The target is the cyclin N-terminal domain of meiosis-specific cyclin crs1 from Schizosaccharomyces pombe.

Target sequence: IIEQEKKGLTKISPSILNQNIAYKEKRQQLFSVLYEETVGYVSMDTLCIAISLLDRCFTVKPTIPTTSFKIYAIGCLFIAFKLTSDYSVAKKSFCENLAPSLSTKNLEKYEKIVLALLNFDIY

Starting antibody Fv, with each chain numbered sequentially: VH: EVQLVQSGAEVKKPGSSVKVSCKASGGFFNNLAISWVRQAPGQGLEWMGVIRPVRGITNYAQKFQGRVTITADESTSTAYMELSSLRSEDTAVYYCARLSLQWKIFDYWGQGTLVTVSS VL: NFMLTQPHSVSESPGKTVTISCTRSSGSITSSPVQWYQQRPGSAPTTVIYENTQRFSGVPDRFSGSIDSSSNSASLTISGLKTEDEADYYCQSSDSSTGSEVFGGGTKLTVL

Folding the sequences together gives this model.
């Protein structure tokens, strides 16, 4: 599943593109900012997995409001990071760079929101 | 957590320059956006500029354009702020602070460096 | 850049509620998130509120932030005032058109 999404240049469902115009317009910028905060310890493969998870979130719930885009993106990135990166080496730096005052507790909250939406189907 | 430790207080003459250091620990330094903010005695906070080491990008407040230079040394995880052509009104505490790109907050602050400019 | 205007000082008794305003001079207060910082004498500022209303880690829930679009302002409200709340408070917001950060002039809170 992860391999297929990496190969497909991050597949985007046609329904996502049609049903949430704001996501279509903001998707690339949203992940560009996350990349700039994580370059050096988050690989492009991890970002590709994260963007695939985020696209699935919008497929399942096309009504996600713009004010929640960051929460879902960070949650998807954290999940992808745990799947592909050396979690034990970079976890602290990830938390400190990406979630300012929010700590690991808030990253876990964002992760839970995404996992609940996707019914824990991330593999 | 990210910690920012600054160099010690300095006394300078008008017309000279000062270079304040800000050593970071925690996080990945190249991804930290480090700003400099000063505070004259009894006055408010004044943003001077920012460096984003990963891109080598700086942005300076218009007031300081031409007098301020902000740099970073990735090998020592240290940011520097140099202010030239010092005047007595440049007497202030100079802070480095991390600007979160996601949240737009200054969430980690150095202890401050007092720079006194007197003739 | 726009300006952020705060009252110079406010005072109130322990146990009471105080509100500190932060008014934006041009453009909408909703164009960029508003942060609030606390600074005690001789210390660096610490974050109290970010993204208009969110409390920073370890900040008591008696601190709250709000936005009023009609007056183009943000507010920091401190209920149940304690003497330890006596400090200077600054609002801050970003000017995306210039890539600059803007601080309000600061408000000295006295707890009498």

All structures here are computed models, and all binding outcomes are predictions drawn from them, not measurements.

## Step 1: VH 31

Is the VH N31S variant predicted to bind more strongly than the starting design?

Prediction: Yes, more strongly, and it becomes the working design.

In CDR-H1, asparagine hydrogen-bonds to the backbone of target E36 and V39 and lies against E37, T38, V39 and Y41. Serine keeps only the V39 bond and the E37 contact, while VH Q102 trades packing against target E37 for a hydrogen bond. A smaller polar side chain may fit this spot more comfortably.

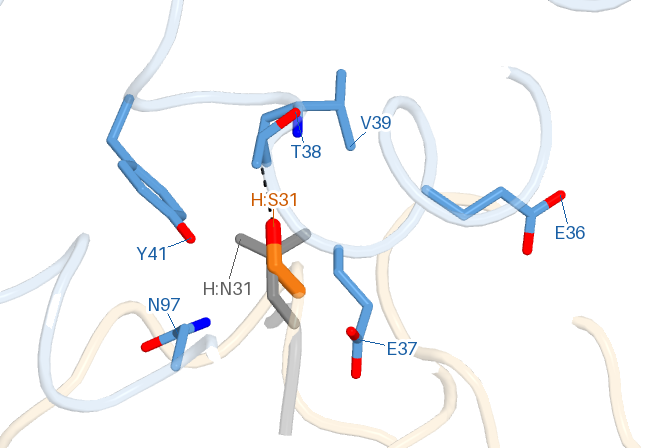
VH N31S beside target E36 to V39, Y41 and N97, with the old side chain gray, the new one orange and target residues blue. The close-ups each come from a single predicted structure, whose polar contacts are dashed; the description keeps to bonds found in a majority of the models.

## Step 2: VH 28 and 31

Would VH F28S+S31K bind any differently from the working design?

Prediction: Yes, far more weakly, so the pair is dropped.

In the working design, VH F28 rests on target G40 and Y41 and VH S31 on target E37. The variant cannot be placed reliably on the target. Losing the ring or crowding position 31 could each be responsible.

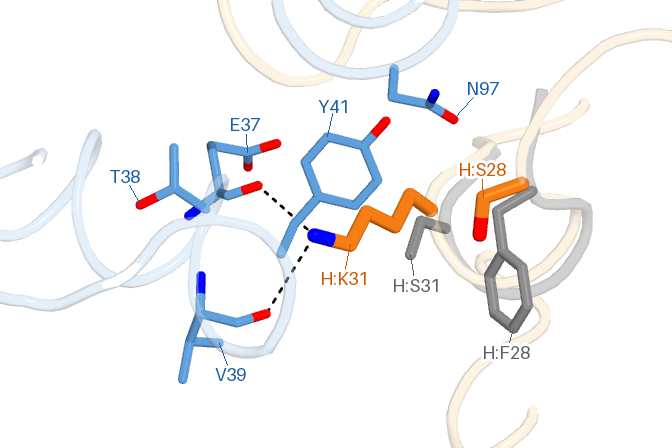
VH F28S+S31K near target E37, V39, Y41 and N97, with the old binder laid onto the new pose.

## Step 3: VH 54 and 55

Consider VH V54Y+R55N: does predicted binding drop?

Prediction: No, it climbs slightly, and both substitutions carry forward.

In CDR-H2, tyrosine keeps valine's contact with target V39 and adds E36. The arginine only grazes target I2 and E36, and asparagine has no steady partner. Elsewhere, VH Q102 reaches target V33, but target E37 loses a hydrogen bond from it and a salt bridge from VH R98. Neither substitution can be credited alone.

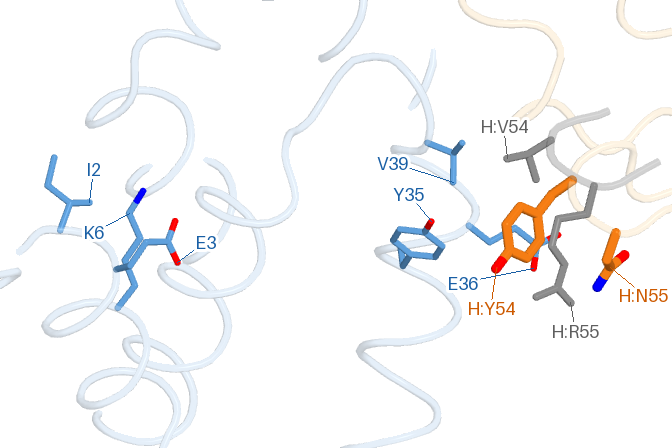
VH V54Y+R55N near target I2, Y35, E36 and V39.

## Step 4: VH 108

If only gains in predicted binding are worth keeping, does VH Y108H qualify?

Prediction: It doesn't; binding is about flat, and tyrosine stays.

This CDR-H3 tyrosine lies against target E96 and P100 and bonds to the E96 backbone. Histidine touches target S101 instead. VH R98 regains its salt bridge to target E37, which may offset the loss.

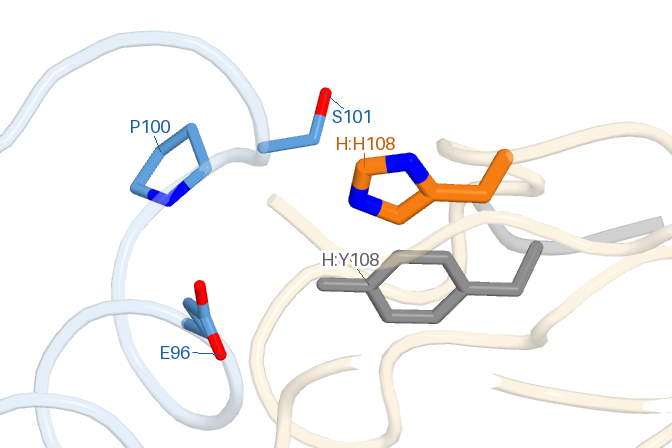
VH Y108H beside target E96, P100 and S101.

## Step 5: VH 31

Is predicted binding preserved, improved or reduced following VH S31V?

Prediction: Slightly reduced, so serine remains.

In the working design, serine now hydrogen-bonds to target N97. Valine cannot, though it spreads its contacts from target E37 to T38, V39, Y41 and F94. The binder shifts, and VH E1 and R98 lose hydrogen bonds to target E96 and N97. The extra packing seems not to repay those bonds.

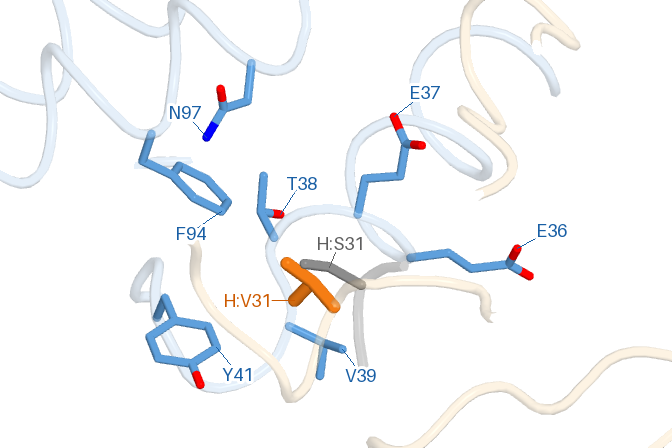
VH S31V among target E37, T38, V39, Y41, F94 and N97.

## Step 6: VH 54 and 100

Does VH Y54V+S100N favor or disfavor modeled binding?

Prediction: It strongly disfavors it, and neither substitution is kept.

VH Y54 leans on target E36 and V39, while VH S100 in CDR-H3 just brushes target E37. The variant's placement is too uncertain to read new contacts. Asparagine may need more room than position 100 offers, but the tyrosine is lost at the same time.

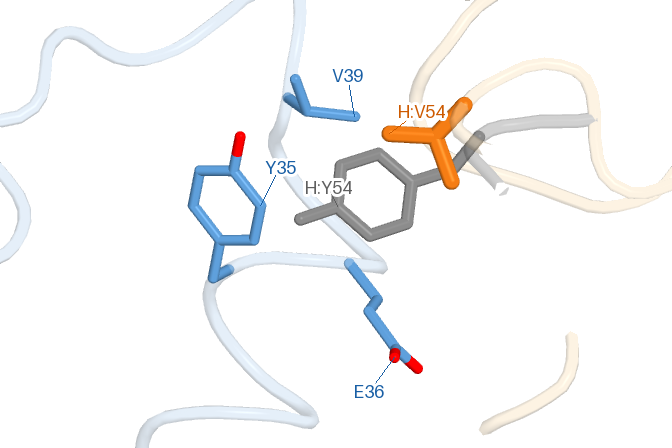
VH Y54V near target Y35, E36 and V39.

## Step 7: VH 31

Is the VH S31R variant predicted to bind more strongly?

Prediction: No, far more weakly, and it is set aside.

Serine sits against target E37 and bonds to N97, whereas arginine yields no dependable complex. Alongside the asparagine, valine and lysine variants, this suggests a tight site best suited to a small polar residue.

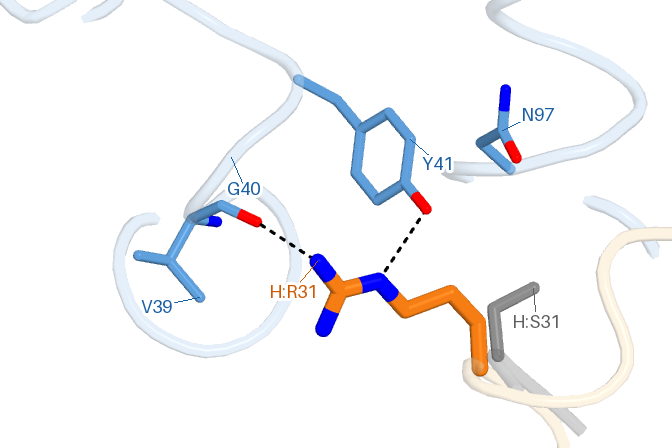
VH S31R near target V39, G40, Y41 and N97, with the old binder laid onto the new pose.

## Step 8: VH 30 and VL 51

Would VH N30K + VL E51A change predicted binding?

Prediction: Yes, it becomes much weaker, so the working design stands.

VH N30 in CDR-H1 only skims target E36 and V39, but VL E51 in CDR-L2 forms a salt bridge with target K70. Alanine cannot make that bridge, which is a plausible cause. With paired substitutions and no trustworthy pose, it remains unproven.

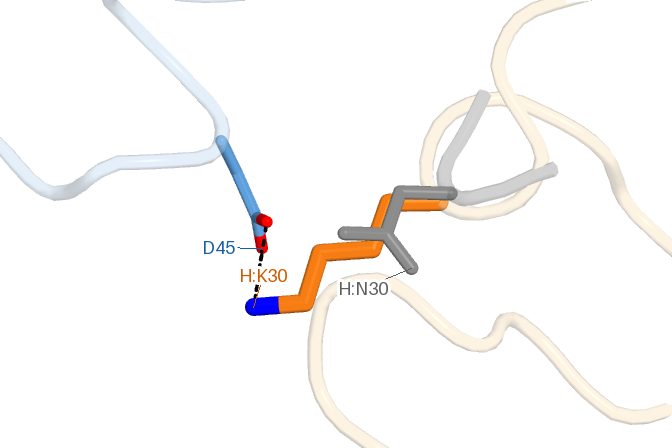
VH N30K near target D45, with the old binder laid onto the new pose.

## Step 9: VH 54 and 102

Consider VH Y54V+Q102F: does predicted binding drop?

Prediction: No, it climbs, and this becomes the working design.

Glutamine at VH 102 in CDR-H3 touches target V33 and E37. Phenylalanine nestles among target L30, V33, L34, K70, I74 and L98, keeping the backbone hydrogen bonds to E37 and K70. Valine at VH 54 gives up most of tyrosine's contact. The ring probably suits this largely hydrophobic pocket between helices, though this step does not isolate it.

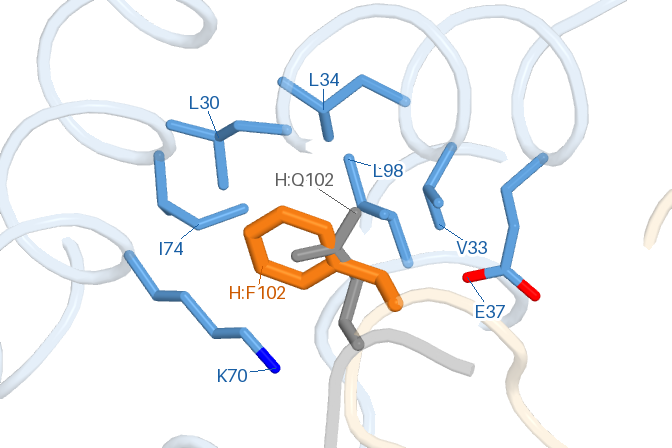
VH Q102F among target L30, V33, L34, K70, I74 and L98.

## Step 10: VH 101

Does VH L101N qualify as a gain in predicted binding?

Prediction: It doesn't; binding is essentially level, and leucine stays.

Asparagine at this CDR-H3 position loses leucine's packing against target E37 but retains the hydrogen bond to it. That bond comes from the binder's backbone, which may explain why the swap is tolerated.

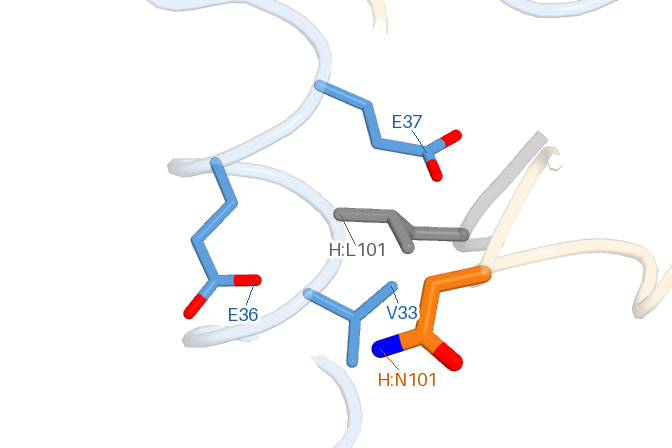
VH L101N beside target V33, E36 and E37.

## Step 11: VH 26

Is predicted binding preserved, improved or reduced following VH G26K?

Prediction: Preserved, and the substitution is not adopted.

Both glycine and lysine at this CDR-H1 position make only glancing contact with target E96. The new positive charge forms no salt bridge, so a nearby acid does not guarantee a benefit.

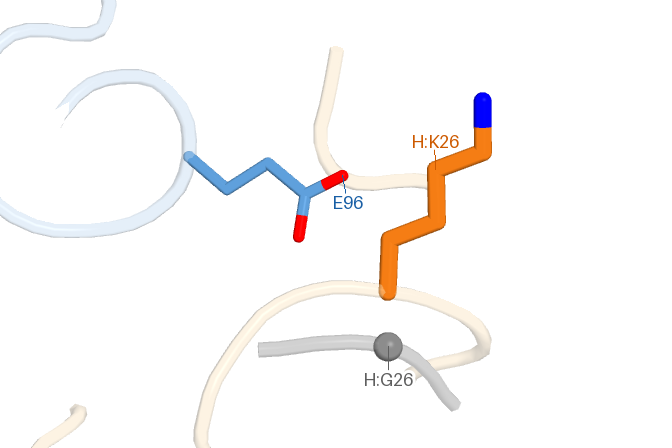
VH G26K near target E96.

## Step 12: VH 102

Does VH F102Q favor or disfavor modeled binding?

Prediction: It disfavors it heavily, so phenylalanine is retained.

Glutamine keeps the backbone hydrogen bonds and still touches target V33 and L34, but no longer packs against L30, K70, I74 or L98. This reversal isolates position 102 and points to the ring as the source of the gain in step 9.

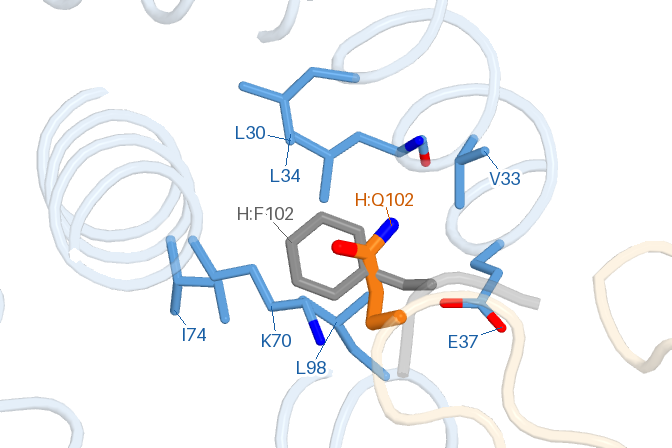
VH F102Q among target L30, V33, L34, K70, I74 and L98.

## Step 13: VH 102 and VL 53

Is VH F102L + VL T53S predicted to bind more strongly?

Prediction: No, probably more weakly, and the pair is left behind.

Leucine occupies the same pocket and touches target E37, but misses L30 and L98. Neither residue at VL 53 in CDR-L2 holds a steady contact. Incomplete filling of the pocket is the likelier explanation, although the substitutions are not tested separately.

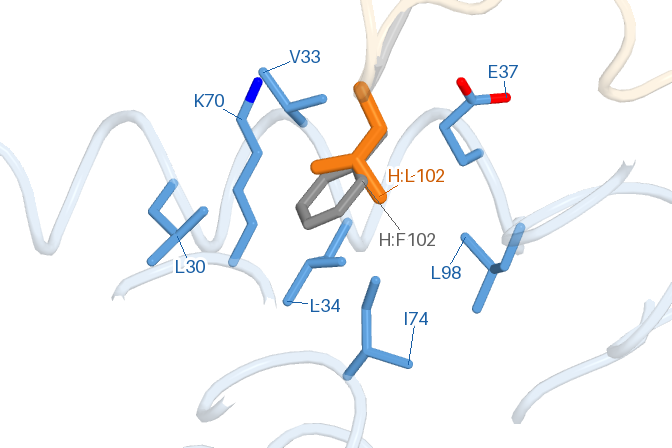
VH F102L among target L30, V33, L34, E37, K70, I74 and L98.

## Step 14: VH 100

Would VH S100R bind any differently from the working design?

Prediction: Yes, far more weakly, so serine stays.

Serine hardly reaches target E37. Arginine forms a salt bridge with it, bonds to the backbone of target E96, N97 and L98, and presses on L98 and P100. However, VH G27 and F28 lose their backbone bonds to target E96 and N97, and VH E1 sits near the like charge of target E96. The long side chain appears to win its contacts by unsettling others.

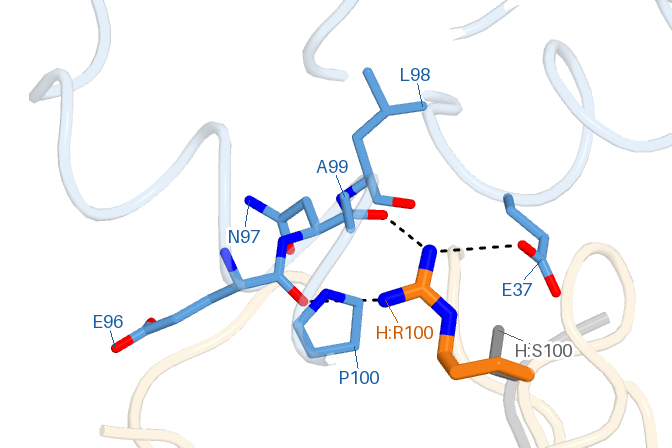
VH S100R beside target E37 and E96 to P100.

## Step 15: VL 54 and 99

If only gains in predicted binding count, does VL Q54M+G99Q qualify?

Prediction: It qualifies; binding goes up, and both substitutions are kept.

Neither original residue has a steady target contact. Methionine in CDR-L2 just grazes target Y110, and glutamine in CDR-L3 finds no lasting partner. Elsewhere, VL Y50 gains a hydrogen bond to target S101, and VH V54 and L101 settle against target E36. The direct contacts do not explain the gain.

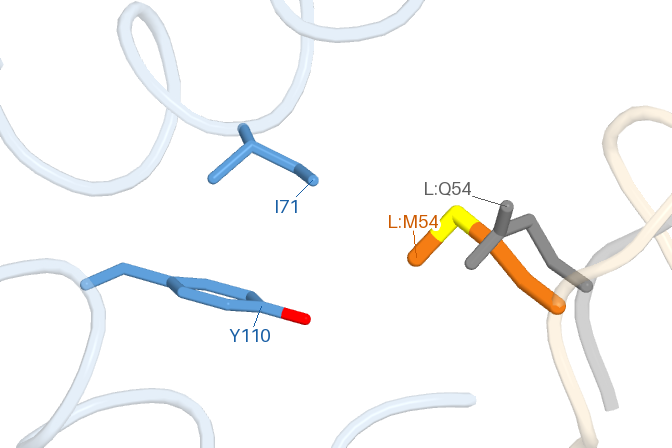
VL Q54M near target I71 and Y110.

## What this target wants

The best design carries VH N31S+R55N+Q102F and VL Q54M+G99Q. Its interface is confidently modeled, and it is predicted to bind far better than the start.

Final sequence: VH: EVQLVQSGAEVKKPGSSVKVSCKASGGFFNSLAISWVRQAPGQGLEWMGVIRPVNGITNYAQKFQGRVTITADESTSTAYMELSSLRSEDTAVYYCARLSLFWKIFDYWGQGTLVTVSS VL: NFMLTQPHSVSESPGKTVTISCTRSSGSITSSPVQWYQQRPGSAPTTVIYENTMRFSGVPDRFSGSIDSSSNSASLTISGLKTEDEADYYCQSSDSSTQSEVFGGGTKLTVL

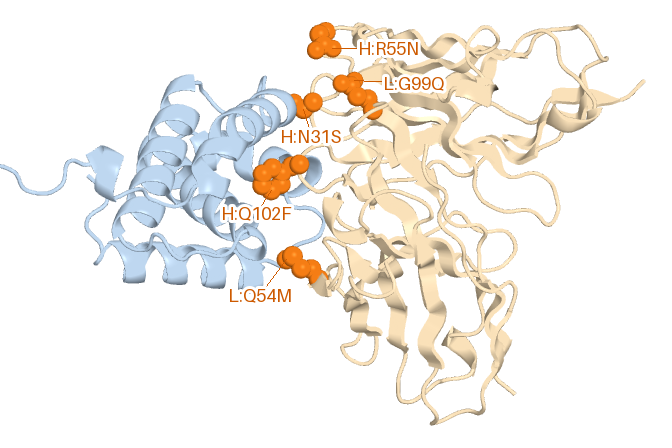
The whole final complex, with the target pale blue, the binder pale orange and side chains that differ from the start as orange spheres.

The predictions favor a large hydrophobic ring at VH 102, filling the pocket lined by target L30, V33, L34, I74 and L98, with VH W103 alongside on target K70 and I74. They also favor small, polar serine at VH 31 and VH 100.

Around this core, the model pairs VH R52, VH R98 and VL E51 with the opposite charges of target E36, E37 and K70, respectively. Aromatic VH F28 covers target V39 to Y41, while VL Y50, F56 and S57 line the target's P100 to L102 loop. None of these binder residues is tested alone.

The predictions argue against long, charged side chains at VH 31 or 100, against glutamine and probably leucine at VH 102, and, less certainly, against removing VH F28 or VL E51. They also discourage adding contacts at the expense of the backbone hydrogen bonds around target E96 and N97.